Biochemist: How does a binder grip a site where greasy side chains lie among lysines and glutamates? The target is a cupin from Ignavibacteriota, and the binder is a helical miniprotein of 90 residues.

Target sequence: MYKVINVNNRIENGLEKEVKVLFENSRAEIALLTLRKNKTLVSHEVNVPIVIQCIAGIGELIIENGIEKKKLSLLPRTIIALEANVLHSIVSKPSVSLLLLKLSNAK

Starting binder: HILTARERFYIEVAESFLNALREYFEKVGDNIPEEFREAFRELLESGGDKAEFTDLLIEFAQRMVEKLSEEDREEFEDRFDDLMDRFFPF

The predicted pose of the binder on its target:
């Protein structure tokens, strides 16, 4: 069994924040996050490891380690892997499209 | 027919969508809520997956944004974002 998903390498008009679920099973969830108009996804964390791949546009991922903040550029083909419970936020500059992969133990 | 846990979840999603955004549906004065209910019911009966349900929600949210004034659009999108974060966290 397999599924093929094609994602657009352009950012078209739409909601300022859009999360489209592309695939989900008991071990993995794949989504496409699009941020437009300099939108900020406020600081949060996920309790499983997550992989973020920039598909299109430009943005910035901000990792918060206690007091220090680390700013990482999100450019097409950039891949960022986060361990579980890493606090982060995302800013579009002005728009960015990100493939998100959440990896979990079986539900 | 006894509703499965999956069916109960998506019904709650649909009701929350319609209730949380009711005042904006009323401002537009369109049959979007009725069309949403029909499309959602059909998807639920066909055994649609999470991707199909989130696509449907995004489609109808986009249709609302196209009809709302610039002033109302921002609050609508904030409420829709909150709903999506509640039911489909990422």
């Amino acid at each position: 069994m397999y599924k093929v998903i094609n994602v657009n390498n352009r950012i078209e008009n739409g909601l300022e924040k859009e999360v489209k679920v592309l695939f989900e099973n008991s071990r993995a969830e794949i989504a496409l996050l699009t941020l437009r108009k300099n939108k900020t996804l406020v600081s949060h964390e996920v309790n499983v490891p997550i992989v973020i791949q920039c598909i299109a546009g430009i943005g910035e991922l901000i990792i918060e380690n206690g007091i220090e903040k680390k700013k990482l550029s999100l450019l097409p083909r950039t891949i960022i892997a986060l361990e579980a419970n890493v606090l982060h936020s995302i800013v579009s500059k002005p728009s960015v499209s990100l493939l998100l992969l959440k990896l979990s133990n079986a539900k | 027919h006894i509703l499965t846990a999956r069916e109960r979840f998506y019904i709650e999603v649909a009701e929350s969508f319609l209730n949380a955004l009711r005042e904006y549906f009323e401002k537009v004065g369109d049959n979007i809520p009725e069309e949403f209910r029909e499309a959602f019911r059909e998807l639920l009966e066909s055994g649609g997956d999470k991707a199909e349900f989130t696509d449907l929600l995004i489609e109808f949210a986009q249709r609302m944004v196209e009809k709302l004034s610039e002033e109302d659009r921002e609050e609508f999108e904030d409420r829709f974002d909150d709903l999506m974060d509640r039911f489909f966290p990422f």

Structural biologist: It has to cover the nonpolar surface while accommodating both charges. All structures and outcomes here are computed, not measured. Each mutant is compared with the parent sequence, the best binder so far.

Biochemist: Changing the binder's proline 33 to alanine and aspartate 49 to serine would impair recognition. True?

Structural biologist: Not true; predicted recognition stays steady. Position 33 has no lasting target contact, and loop residue Asp49 only grazes the target's Lys3. The parent sequence stays.

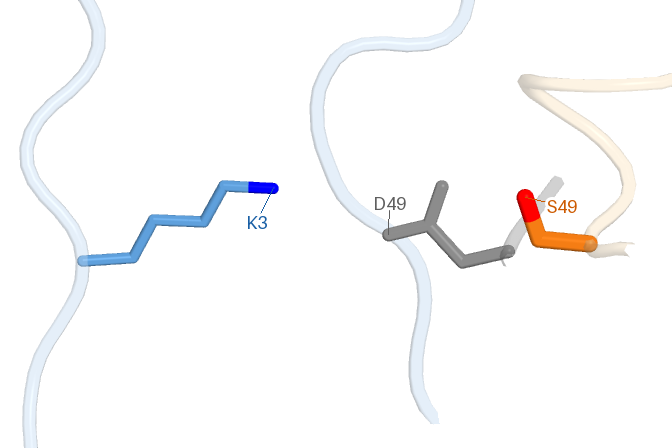
Aspartate 49 to serine near Lys3, with the old side chain gray, the new one orange and target residues blue. These views use one predicted model apiece and draw its polar contacts as dashes; some don't hold up in repeat predictions, and the text doesn't count them.

Biochemist: Is binding gained or reduced with glutamate 77 to leucine?

Structural biologist: Sharply reduced, in the prediction. Glu77, on helix 4, rests against the target's Leu15 and Glu16 and hydrogen-bonds to the Glu16 backbone. Leucine's side chain cannot make that bond, which may be why no reliable complex emerges.

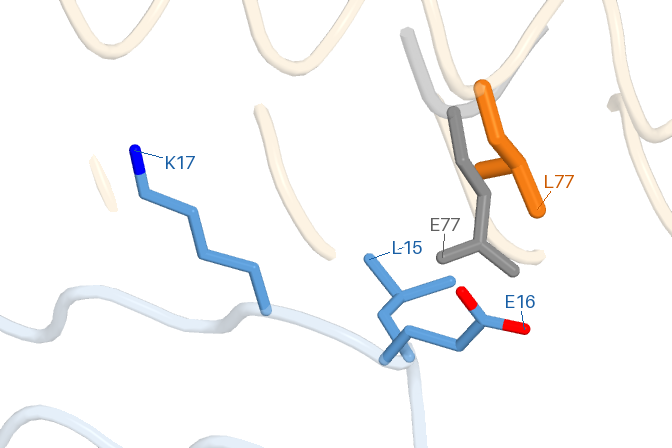
Glutamate 77 to leucine, with target Leu15, Glu16 and Lys17.

Biochemist: How do alanine 61 to isoleucine and phenylalanine 90 to leucine alter the interaction?

Structural biologist: The modelled interaction is greatly diminished, with no dependable placement of the binder. In the parent sequence, Ala61 brushes the target's Leu15, while the terminal Phe90 nestles among target Val19, Glu29, Ala31, Leu100 and Lys102. Crowding at 61 or losing the ring could be responsible.

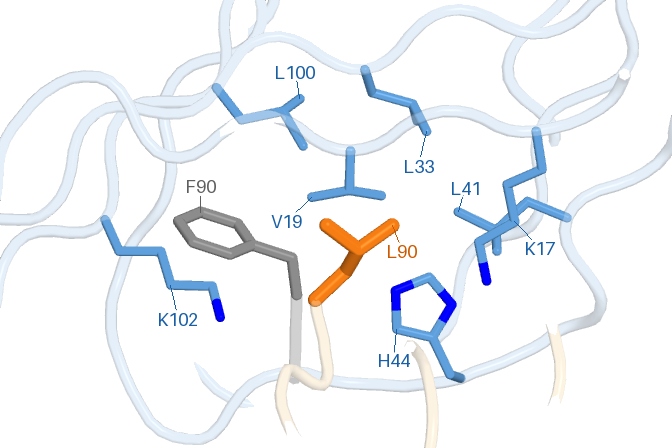
Phenylalanine 90 to leucine, with target residues including Val19, Leu100 and Lys102.

Biochemist: Would it bind better or worse after glutamate 77 to isoleucine?

Structural biologist: Far worse, the prediction says, again without a trustworthy pose. A second hydrocarbon side chain fares like the first, suggesting that the target's loop needs a polar partner here.

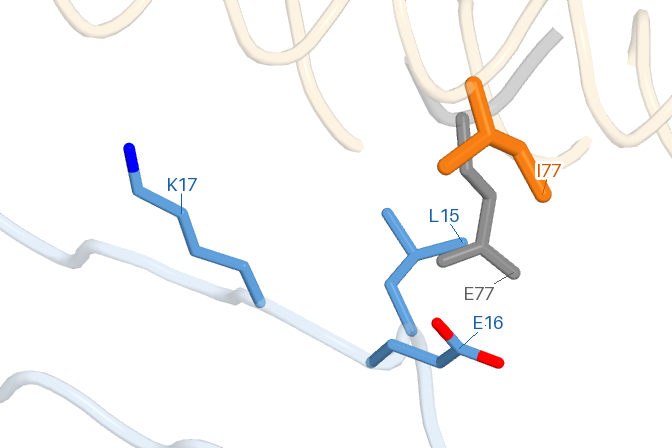
Glutamate 77 to isoleucine, with target Leu15, Glu16 and Lys17.

Biochemist: Glutamine 62 to isoleucine with phenylalanine 80 to isoleucine would impair recognition. True?

Structural biologist: Not true; computed recognition holds level. Ile62, on helix 3, keeps contact with the target's Leu15 and adds Gly14, while Ile80 largely loses Phe80's hold on Leu15. The effects may cancel, and neither substitution is kept.

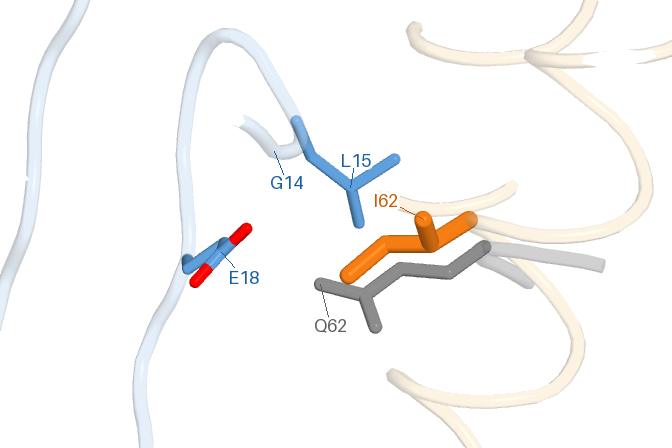
Glutamine 62 to isoleucine, with target Gly14, Leu15 and Glu18.

Biochemist: Is binding gained or reduced with isoleucine 58 to phenylalanine and glutamate 77 to glutamine?

Structural biologist: Gained, as modelled, and both enter the parent sequence. On helix 3, Ile58 touches the target's Glu18 and Lys20; the broader ring spans Leu15, Glu18 and Val19 instead. Gln77 preserves the backbone hydrogen bond without putting a negative charge beside target Glu16. Either could account for the gain.

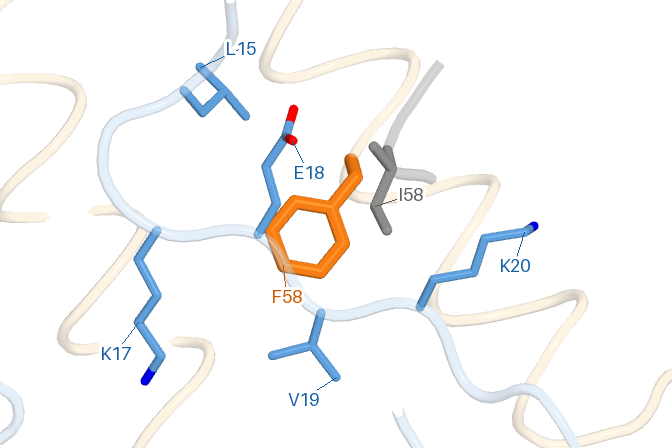
Isoleucine 58 to phenylalanine, with target residues including Leu15, Glu18 and Val19.

Biochemist: State how glutamine 62 to arginine alters the interaction.

Structural biologist: The predicted interaction is enhanced. Gln62 by now only skims the target. Arginine lies against the target's Leu15 and forms a salt bridge with Glu18, so its long stem and positive tip both appear useful. It is carried forward.

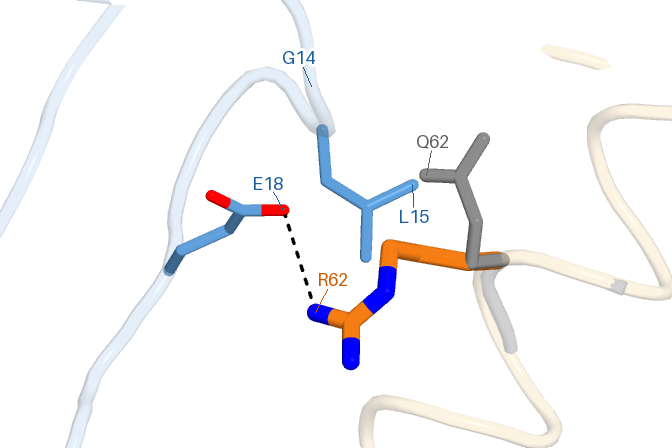
Glutamine 62 to arginine, with target Gly14, Leu15 and Glu18.

Biochemist: Better or worse after proline 89 to alanine?

Structural biologist: Neither; predicted binding is similar. This loop residue hydrogen-bonds to the target's Lys102 through its backbone, which alanine does too. Pro89 stays.

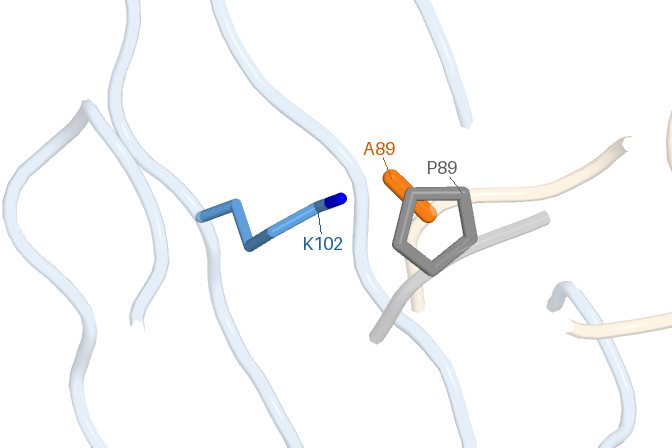
Proline 89 to alanine, with target Lys102.

Biochemist: Alanine 61 to methionine with aspartate 81 to serine would impair recognition. True?

Structural biologist: True, it is predicted to suffer badly. Met61 gains contact with the target's Leu15, but Ser81, on helix 4, gives up aspartate's salt bridge to target Lys39 and most of its contact with Lys17. The lost charge is a plausible cause, though bulk at 61 could also matter.

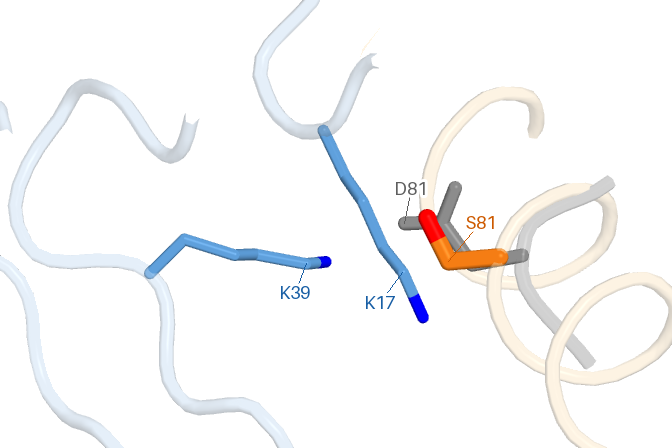
Aspartate 81 to serine, with target Lys17 and Lys39.

Biochemist: Is binding gained or reduced with glutamate 45 to alanine and phenylalanine 58 to isoleucine?

Structural biologist: Reduced, by the computation. Position 45 makes no steady contact either way. Ile58 retains the target's Glu18 but lets go of Leu15 and Val19, making the missing ring the likelier explanation.

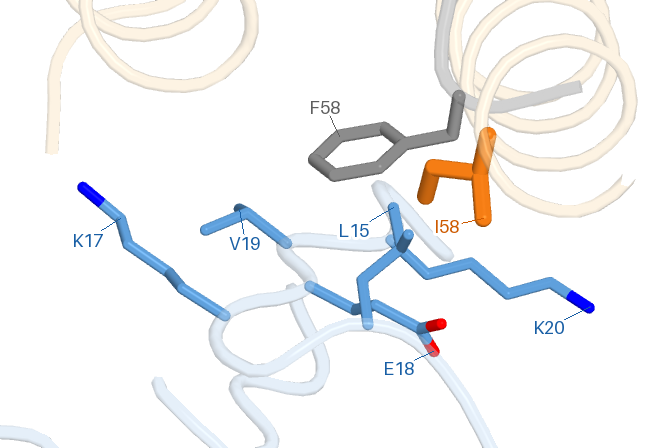
Phenylalanine 58 to isoleucine, with target residues including Leu15, Glu18 and Val19.

Biochemist: What do glutamate 74 to glutamine and phenylalanine 90 to tyrosine do to the interaction?

Structural biologist: They are predicted to enhance it, and both join the parent sequence. Position 74, on helix 4, goes from no stable contact to a hydrogen bond with the target's Glu16. Tyr90 keeps a ring against target Val19 and Ala31, trades Val21 for Leu100 and Lys102, and adds hydrogen bonds to Glu29 and, through its backbone, His88. I cannot divide the credit.

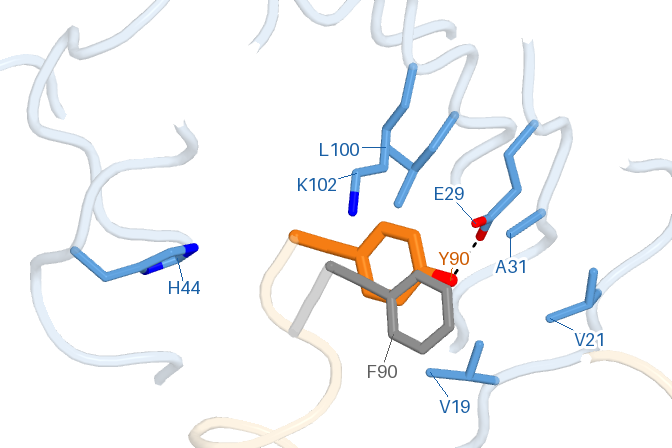
Phenylalanine 90 to tyrosine, with target residues including Val19, Glu29, Ala31 and Lys102.

Biochemist: Would it bind better or worse after arginine 62 to leucine and glutamine 77 to histidine?

Structural biologist: Much worse, apparently, in the model. Both new side chains touch the target's Leu15, but the salt bridge from 62 to Glu18 and the hydrogen bond from 77 to the Glu16 backbone disappear. Packing alone seems a poor replacement.

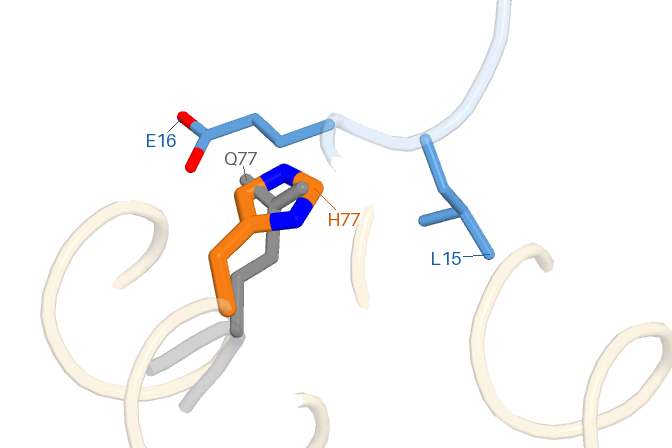
Glutamine 77 to histidine, with target Leu15 and Glu16.

Biochemist: Phenylalanine 58 to aspartate would impair recognition. True?

Structural biologist: True, predicted recognition weakens. Aspartate scarcely reaches the target's Leu15, Glu18 and Val19, which the ring covers. A short, charged group seems ill suited to that greasy patch and its neighboring acid.

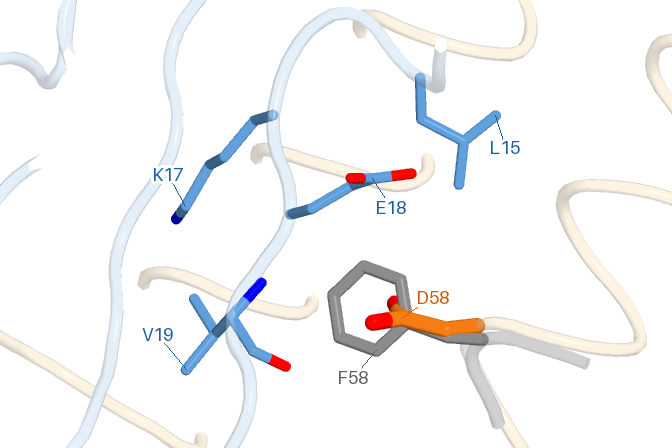
Phenylalanine 58 to aspartate, with target Leu15, Lys17, Glu18 and Val19.

Biochemist: Is binding gained or reduced with aspartate 85 to glutamate?

Structural biologist: Reduced, in the prediction, although either acid on helix 4 pairs with the target's Lys17. Elsewhere, binder Tyr90 loses its backbone bond to target His88, and binder Lys50 stops packing against Glu29. The extra length may shift the fit.

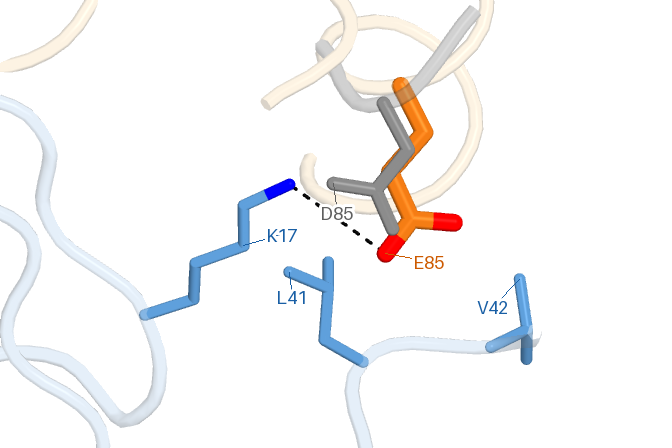
Aspartate 85 to glutamate, with target Lys17, Leu41 and Val42.

Biochemist: State how alanine 20 to valine and serine 69 to proline alter the interaction.

Structural biologist: The computed interaction is enhanced, so both are adopted. Neither position, in helix 1 and a loop respectively, has a steady target contact before or after. They might stabilize the binder's fold, but the contacts offer no explanation.

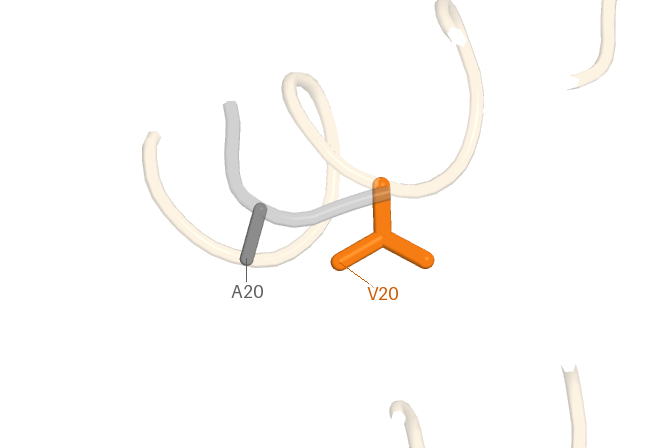
Alanine 20 to valine, with no target residue near enough to draw.

Biochemist: Better or worse after phenylalanine 58 to valine and tyrosine 90 to phenylalanine?

Structural biologist: Worse, as modelled. Val58 hardly meets the target's Leu15, Glu18 and Val19. Phe90 keeps tyrosine's packing and backbone bonds but lacks the hydroxyl that bonds to target Glu29. Either loss could contribute.

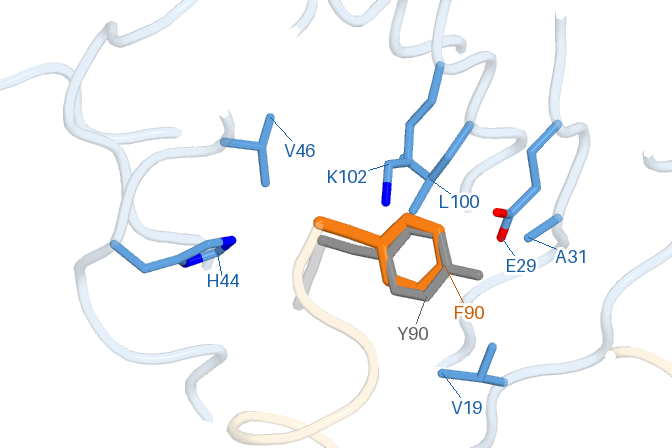
Tyrosine 90 to phenylalanine, with target residues including Val19, Glu29 and Lys102.

Biochemist: Glutamate 7 to alanine with aspartate 49 to serine would impair recognition. True?

Structural biologist: Not true; expected recognition is about the same. Neither position holds the target before or after, and the parent sequence stands.

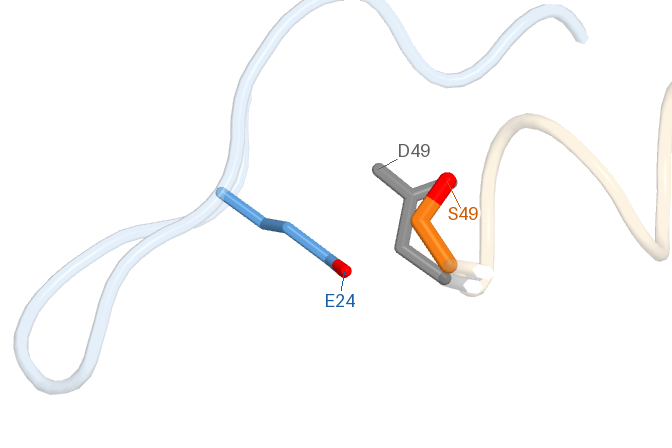
Aspartate 49 to serine, with target Glu24.

Biochemist: Which binder comes out best?

Structural biologist: The one carrying Val20, Phe58, Arg62, Pro69, Gln74, Gln77 and Tyr90. It is predicted to bind far better than the starting binder, with a confidently modelled interface.

Final binder: HILTARERFYIEVAESFLNVLREYFEKVGDNIPEEFREAFRELLESGGDKAEFTDLLFEFARRMVEKLPEEDRQEFQDRFDDLMDRFFPY

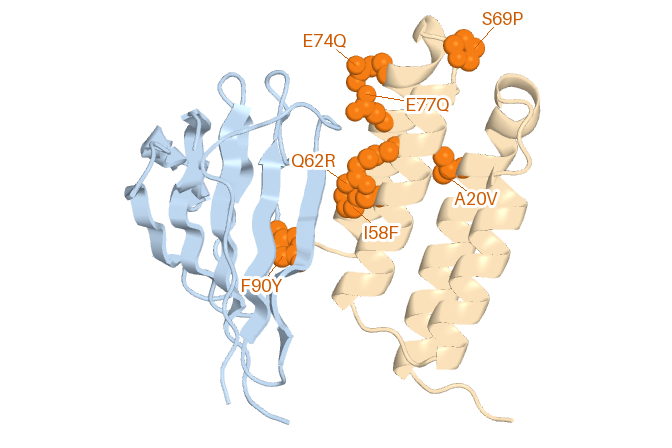
The final complex, with the target pale blue, the binder pale orange and side chains that differ from the start as orange spheres.

Biochemist: So what does this target want?

Structural biologist: The predictions favor two aromatic anchors: phenylalanine at 58 over the target's Leu15 and Val19, and tyrosine at 90, which packs among Val19, Ala31 and Leu100 while bonding to Glu29. Around them, they favor arginine at 62 for target Glu18, glutamines at 74 and 77 for Glu16, and aspartates at 81 and 85 for Lys39 and Lys17. Binder Lys50 and Asp55 also pair with target Glu29 and Lys20, though neither is varied.

The predictions disfavor leucine or isoleucine at 77, aspartate at 58 and a longer acid at 85. Small nonpolar residues at 58, leucine at 90, serine at 81 and bulk at 61 also look risky, although each appears only alongside another substitution.